# Mutating a nanobody against Tetragenococcus PRTRC system protein C

Target, PRTRC system protein C: MTKLKYGETTLPVGDNVTEEDGKASLARICPELSNATSEVTYEDGEKVIEFKVQSGTKGAGRIVARYNGEDLTLPEGTTAEDAKKSLSVVYPELANASIPEGELIDGDIIYNFKVQSGTKGIIA

Starting nanobody (VHH): EVQLVESGGGVVQPGGSLRLSCVASRISTYYSVNAWYRQTPGNQRDWLATIIGEDDTYYADSVKGRFTVSRDNAKNTVYLQMNSLRPEDTALYYCRDEFNGYWGQGTLVTVSS

Residues were numbered sequentially along each chain, not by an antibody scheme. All structures and effects on binding were computed predictions, not measurements.

In the starting model, the binder's CDR2 lay against target helix residues S25, R28 and I29. Binder V33, W47, T50, Y58 and E98 lined the target strand from L11 to G14, while Y30 and Y31 of CDR1 rested on target S86.

## Round 1: Y30F+V33E+D56F+Y58A

Predicted affinity decreased with Y30F+V33E+D56F+Y58A, and the start remained the working design. Binder D56 and Y58 had both hydrogen-bonded to target S25, and binder V33 had covered target L11. The variant could not be placed reliably, but losing both bonds and putting a charge beside leucine were plausible costs.

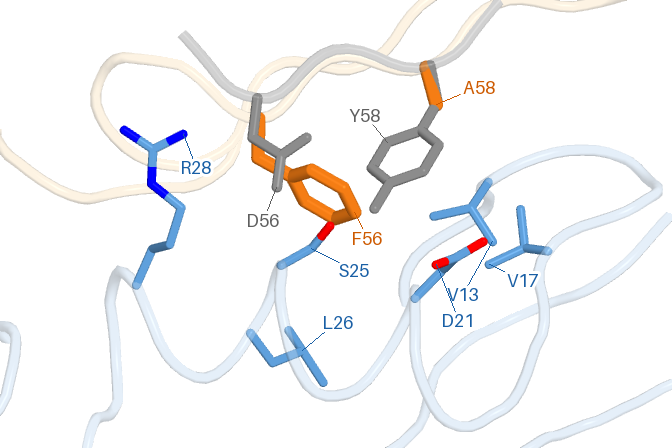
D56F+Y58A overlaid near target V13, S25 and R28, with old side chains gray, new ones orange and target residues blue. Only one of the repeated predictions is pictured each time, with dashes for its possible hydrogen bonds; the discussion ignores those that don't recur across predictions.

## Round 2: I52R+G53E+E98R

I52R+G53E+E98R ranked lower and was dropped. Binder I52 had packed against target S25 and I29, and binder E98 against target L11 and P12. No dependable pose emerged; an arginine at 52 may have suited neither the target's nonpolar I29 nor its positive R28.

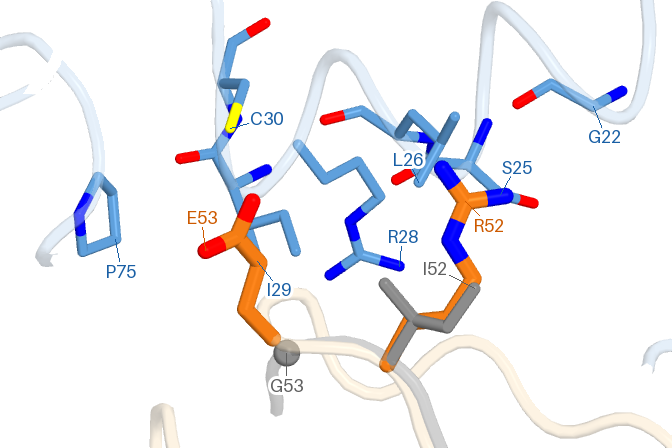
I52R+G53E overlaid near target S25, R28 and I29.

## Round 3: R26G+I27M+F99L

R26G+I27M+F99L left predicted affinity about level and was not kept. In CDR1, M27 gained packing against target L72 and L87. In CDR3, L99 met target P75, whereas phenylalanine had contacted target Y6, T9 and I29. The different contacts brought no net benefit.

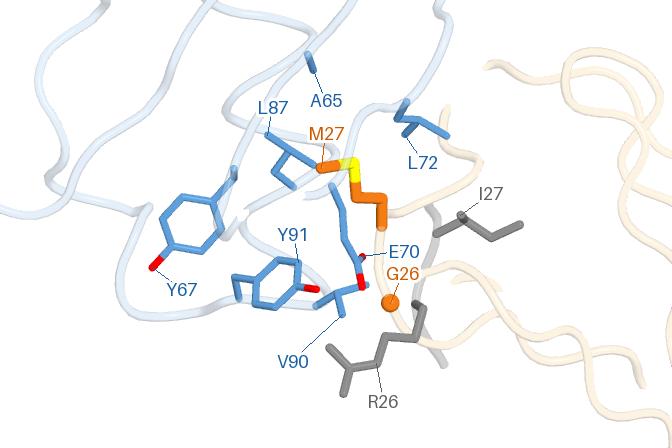
R26G+I27M with target L72, L87 and V90.

## Round 4: R26K+T50V+D56P+Y58V

R26K+T50V+D56P+Y58V was expected to hurt and was discarded. Binder T50 had hydrogen-bonded to the backbone of target P12, and valine has threonine's shape without its hydroxyl. Both partners of target S25 were also replaced. Lost hydrogen bonds were a likely cause, though the new pose was uncertain.

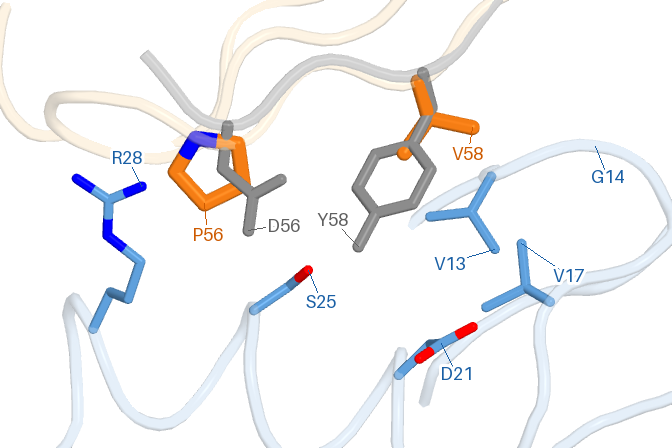
D56P+Y58V overlaid near target V13, S25 and R28.

## Round 5: S28Y+Y31D+Y58I

S28Y+Y31D+Y58I was expected to be a weaker binder, so the start stayed. It removed two binder rings: Y31 from target P75 and S86, and Y58 from target V13, V17 and S25. With no trustworthy pose, the cost of each remained unclear.

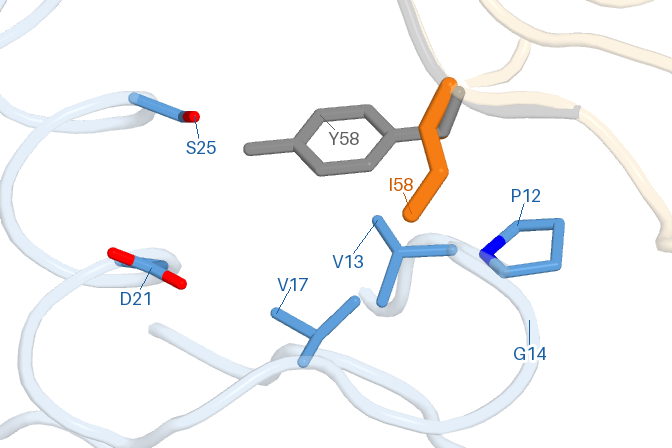
Y58I overlaid near target V13, V17 and S25.

## Round 6: Y30S+V33P+G53Y+D56Q

Y30S+V33P+G53Y+D56Q decreased predicted affinity and was set aside. Its placement was unresolved. Binder G53 had sat close to target I29, perhaps leaving little room for tyrosine, and proline at binder 33 may have distorted the backbone facing target L11.

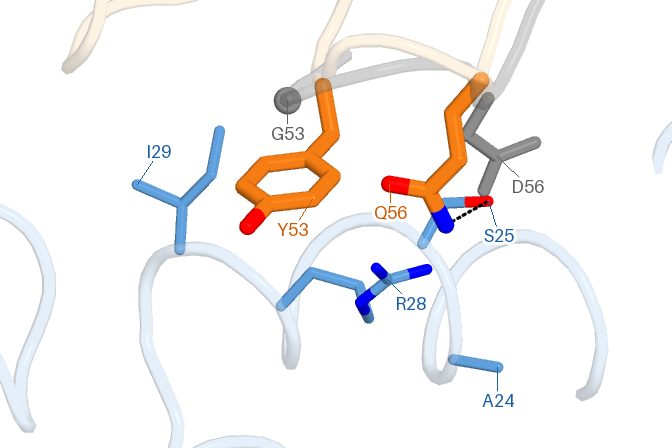
G53Y+D56Q with target S25, R28 and I29.

## Round 7: Y30F+I52V+D56M+Y58Q

Y30F+I52V+D56M+Y58Q ranked below the working design. The model settled on no convincing complex. Shortening binder I52 could have loosened packing against target I29, and methionine could not reproduce the hydrogen bond from binder D56 to target S25.

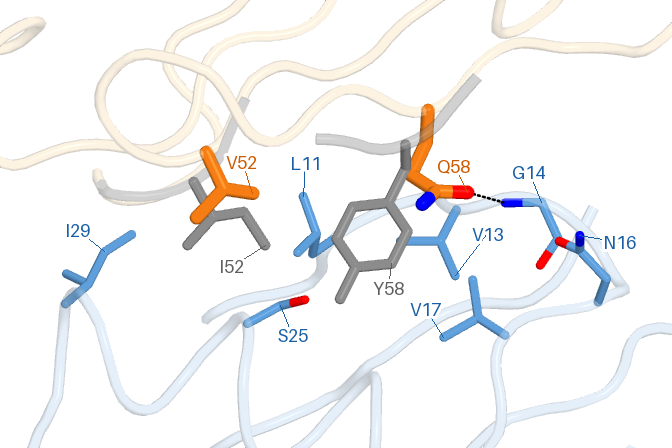
I52V+Y58Q with target V13, S25 and I29.

## Round 8: F99Q

F99Q increased predicted affinity and entered the working design. The CDR3 phenylalanine had packed against target Y6, T9 and I29, while glutamine only grazed T9. The contacts did not explain the gain. Since leucine had brought no benefit among round 3's mutations, a polar side chain may have suited this position better.

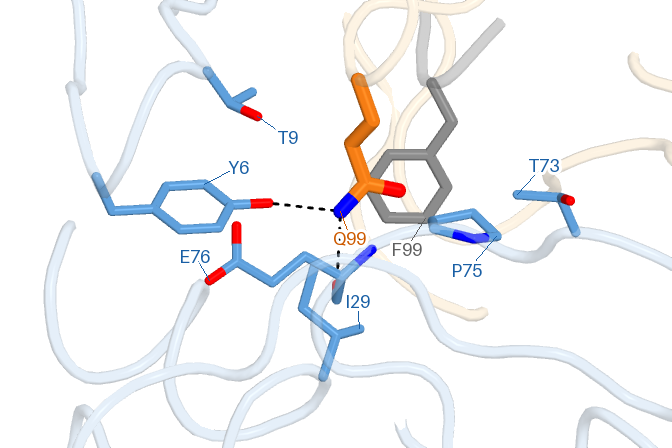
F99Q with target Y6, T9 and I29.

## Round 9: Y58F

Y58F ranked about the same and was not adopted. Phenylalanine kept the CDR2 packing against target V13 and V17 but lost the hydrogen bond to target S25. This suggested that the hydroxyl was dispensable as long as the ring remained.

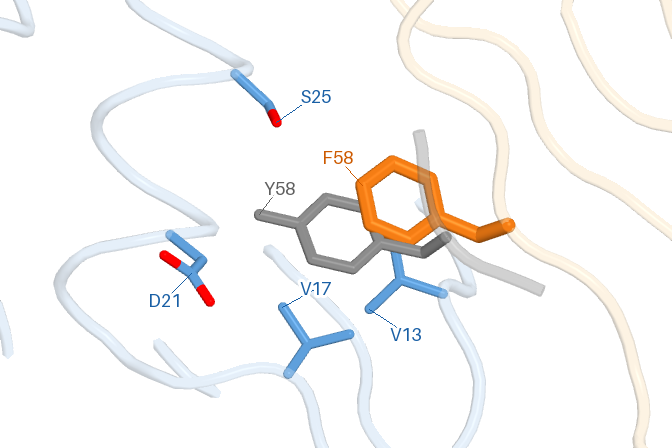
Y58F with target V13, V17 and S25.

## Round 10: S28E+S32L+N100R

S28E+S32L+N100R was expected to be a stronger binder and became the working design. The three original residues had made little or no contact. In a shifted pose, binder E28 formed a backbone hydrogen bond with target Y91, binder L32 packed against target I29 and V90, and binder R100 made a salt bridge with target E70. Added hydrophobic burial and charge pairing both probably contributed, although no mutation was tested alone.

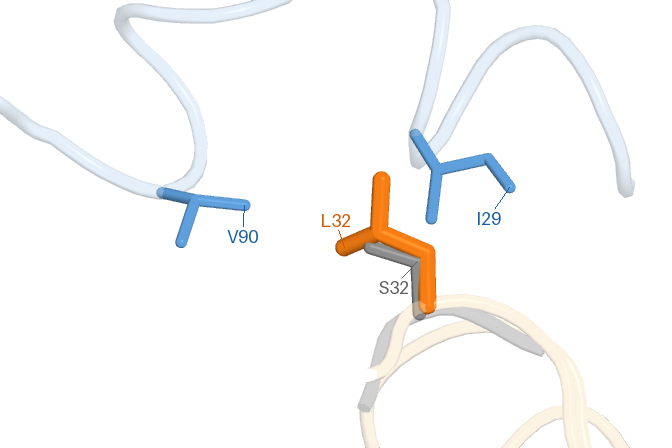
S32L with target I29 and V90, the old binder overlaid on the new pose.

## Round 11: R26S+E28R+Y30F+T50A

Predicted affinity fell with R26S+E28R+Y30F+T50A, which was not kept. Binder F30 retained the tyrosine's contacts with target L72, L87, V90 and Y91. The likelier costs were two lost hydrogen bonds, from binder position 28 to target Y91 and from binder position 50 to target P12.

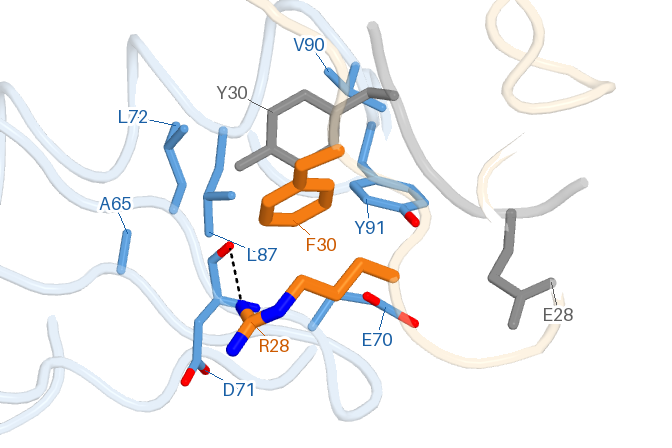
E28R+Y30F with target L72, V90 and Y91.

## Round 12: E28I+T29S+Y31M+Y58F

E28I+T29S+Y31M+Y58F was expected to help, and all four mutations were carried forward. Binder I28 gave up the bond to target Y91, binder S29 and M31 made little or no contact, and binder F58 stayed on target V13 and V17. No new contact accounted for the gain. Removing the binder's negative charge near target E70 was one possible reason.

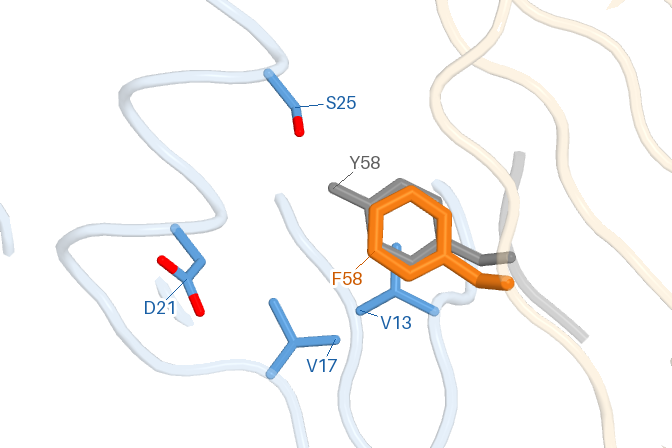
Y58F with target V13, V17 and S25.

## Round 13: Y30F+L32F+Q99L+R100T

Y30F+L32F+Q99L+R100T ranked far lower and was dropped. No reliable pose was found. Threonine removed the charge that had paired with target E70, and phenylalanine may have been too bulky for the space binder L32 filled against target I29 and V90.

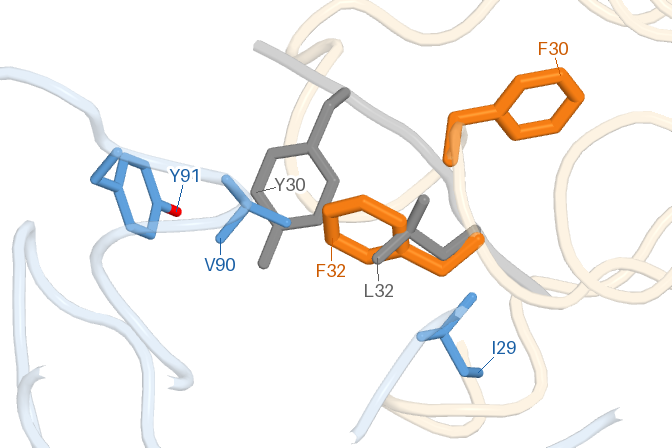
Y30F+L32F overlaid near target I29, V90 and Y91.

## Round 14: S29F

S29F was expected to hurt, so serine stayed. The CDR1 serine had only brushed target Y91, whereas phenylalanine packed against target L72. The pose moved, separating binder Y30 from target V90 and Y91, and binder L32 from target V90. The new contact apparently cost more packing than it supplied.

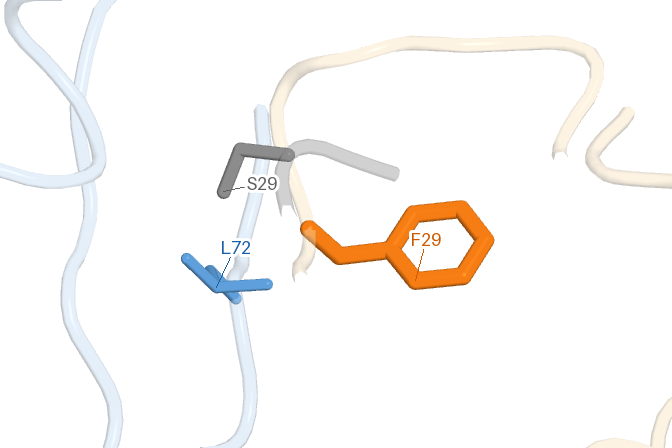
S29F with target L72, the old binder overlaid on the new pose.

## Round 15: I28V+Y30L+T50P

Predicted affinity decreased sharply with I28V+Y30L+T50P, which was discarded. The variant's position was indeterminate. Proline removed the binder's T50 hydroxyl beside target P12 and may have bent the start of CDR2, while leucine replaced the ring that had covered target V90 and Y91.

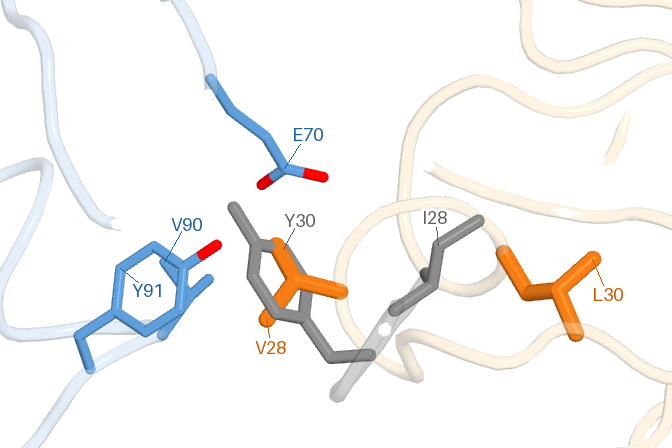
I28V+Y30L overlaid near target E70, V90 and Y91.

## Round 16: I27V+I28M+L32A+D56N

I27V+I28M+L32A+D56N was expected to be a much weaker binder and was not kept. Binder A32 lost target V90 and scarcely reached target I29. Binder N56 kept the hydrogen bond to target S25 but, being neutral, lost the salt bridge with target R28. The bridge from binder R100 to target E70 also disappeared. New packing by binder M28 against target N68, E70 and Y91 evidently did not compensate.

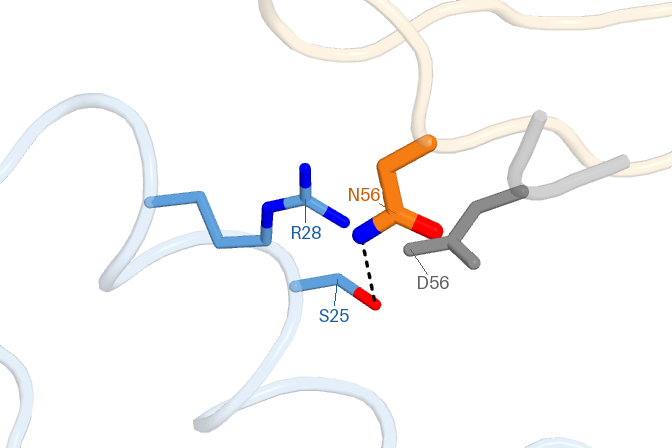
D56N with target S25 and R28.

## Round 17: S29M+D55Y+F58S+Q99I

S29M+D55Y+F58S+Q99I ranked far below the working design. D55Y removed a salt bridge with target R28. Binder S58 hydrogen-bonded to the backbone of target G14 but no longer reached target V17. The pose shifted, and binder Y30, L32 and R100 lost target Y91, V90 and E70 respectively, suggesting damage well beyond the mutated sites.

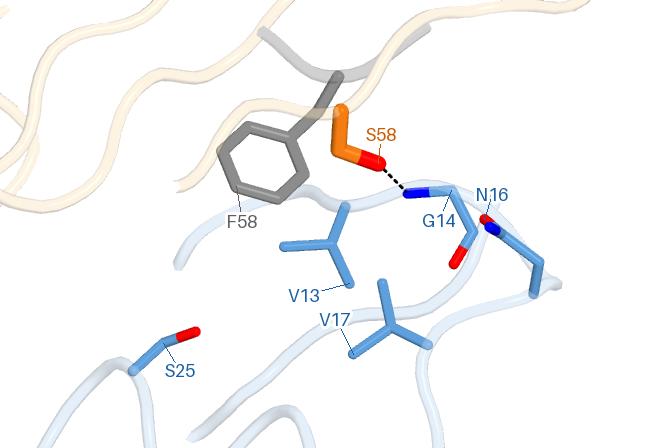
F58S with target V13, G14 and V17.

## Round 18: L32D+F58D+E98Y

L32D+F58D+E98Y was expected to hurt greatly and was dropped. It yielded no credible pose. Aspartates replaced binder side chains that had covered target I29, V90, V13 and V17, nonpolar surfaces where burying charge was probably costly. Any effect of E98Y beside target L11 could not be separated.

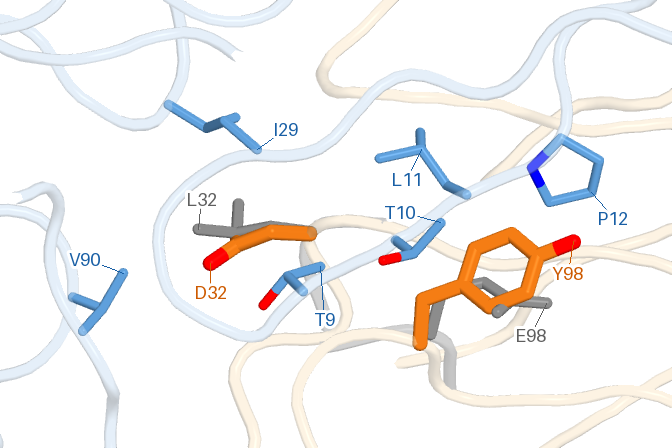
L32D+E98Y overlaid near target L11, I29 and V90.

## The resulting design

The best design came from round 12 and carried S28I+T29S+Y31M+S32L+Y58F+F99Q+N100R. It ranked far higher than the start, with moderate confidence in its predicted interface.

Final sequence: EVQLVESGGGVVQPGGSLRLSCVASRIISYMLVNAWYRQTPGNQRDWLATIIGEDDTFYADSVKGRFTVSRDNAKNTVYLQMNSLRPEDTALYYCRDEQRGYWGQGTLVTVSS

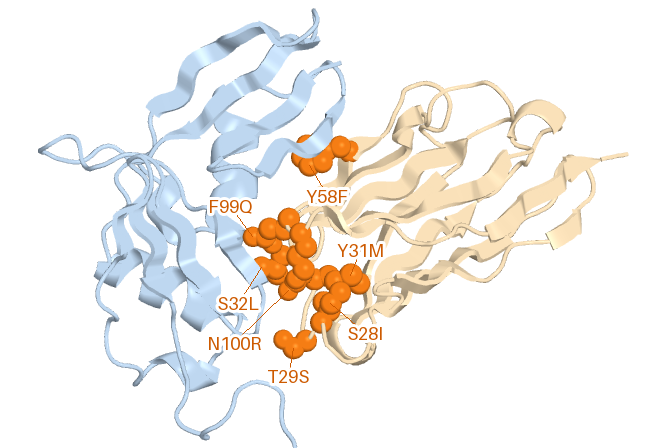
The whole final complex, target pale blue and binder pale orange, with side chains that differ from the start as orange spheres.

## What the predictions favored

The predictions favored hydrophobic cover on the target's nonpolar patches: binder Y30 on target V90 and Y91, a medium-sized leucine at binder 32 on target I29 and V90, and either tyrosine or phenylalanine at binder 58 on target V13 and V17. Binder V33, I52 and the never-mutated W47 completed the packing along the target strand.

The favored polar contacts were binder T50's hydrogen bond to the target P12 backbone, acidic binder residues 55 and 56 facing target R28, and binder R100 facing target E70. Glutamine was preferred to phenylalanine at binder 99, the only gain traced to a single mutation.

On the binder, the predictions argued against a bulky ring at 29, charges on the nonpolar patches, small residues at 32 or 58, and loss of the T50 hydroxyl or the salt bridges. Apart from the first, these cautions were inferred from combined mutations.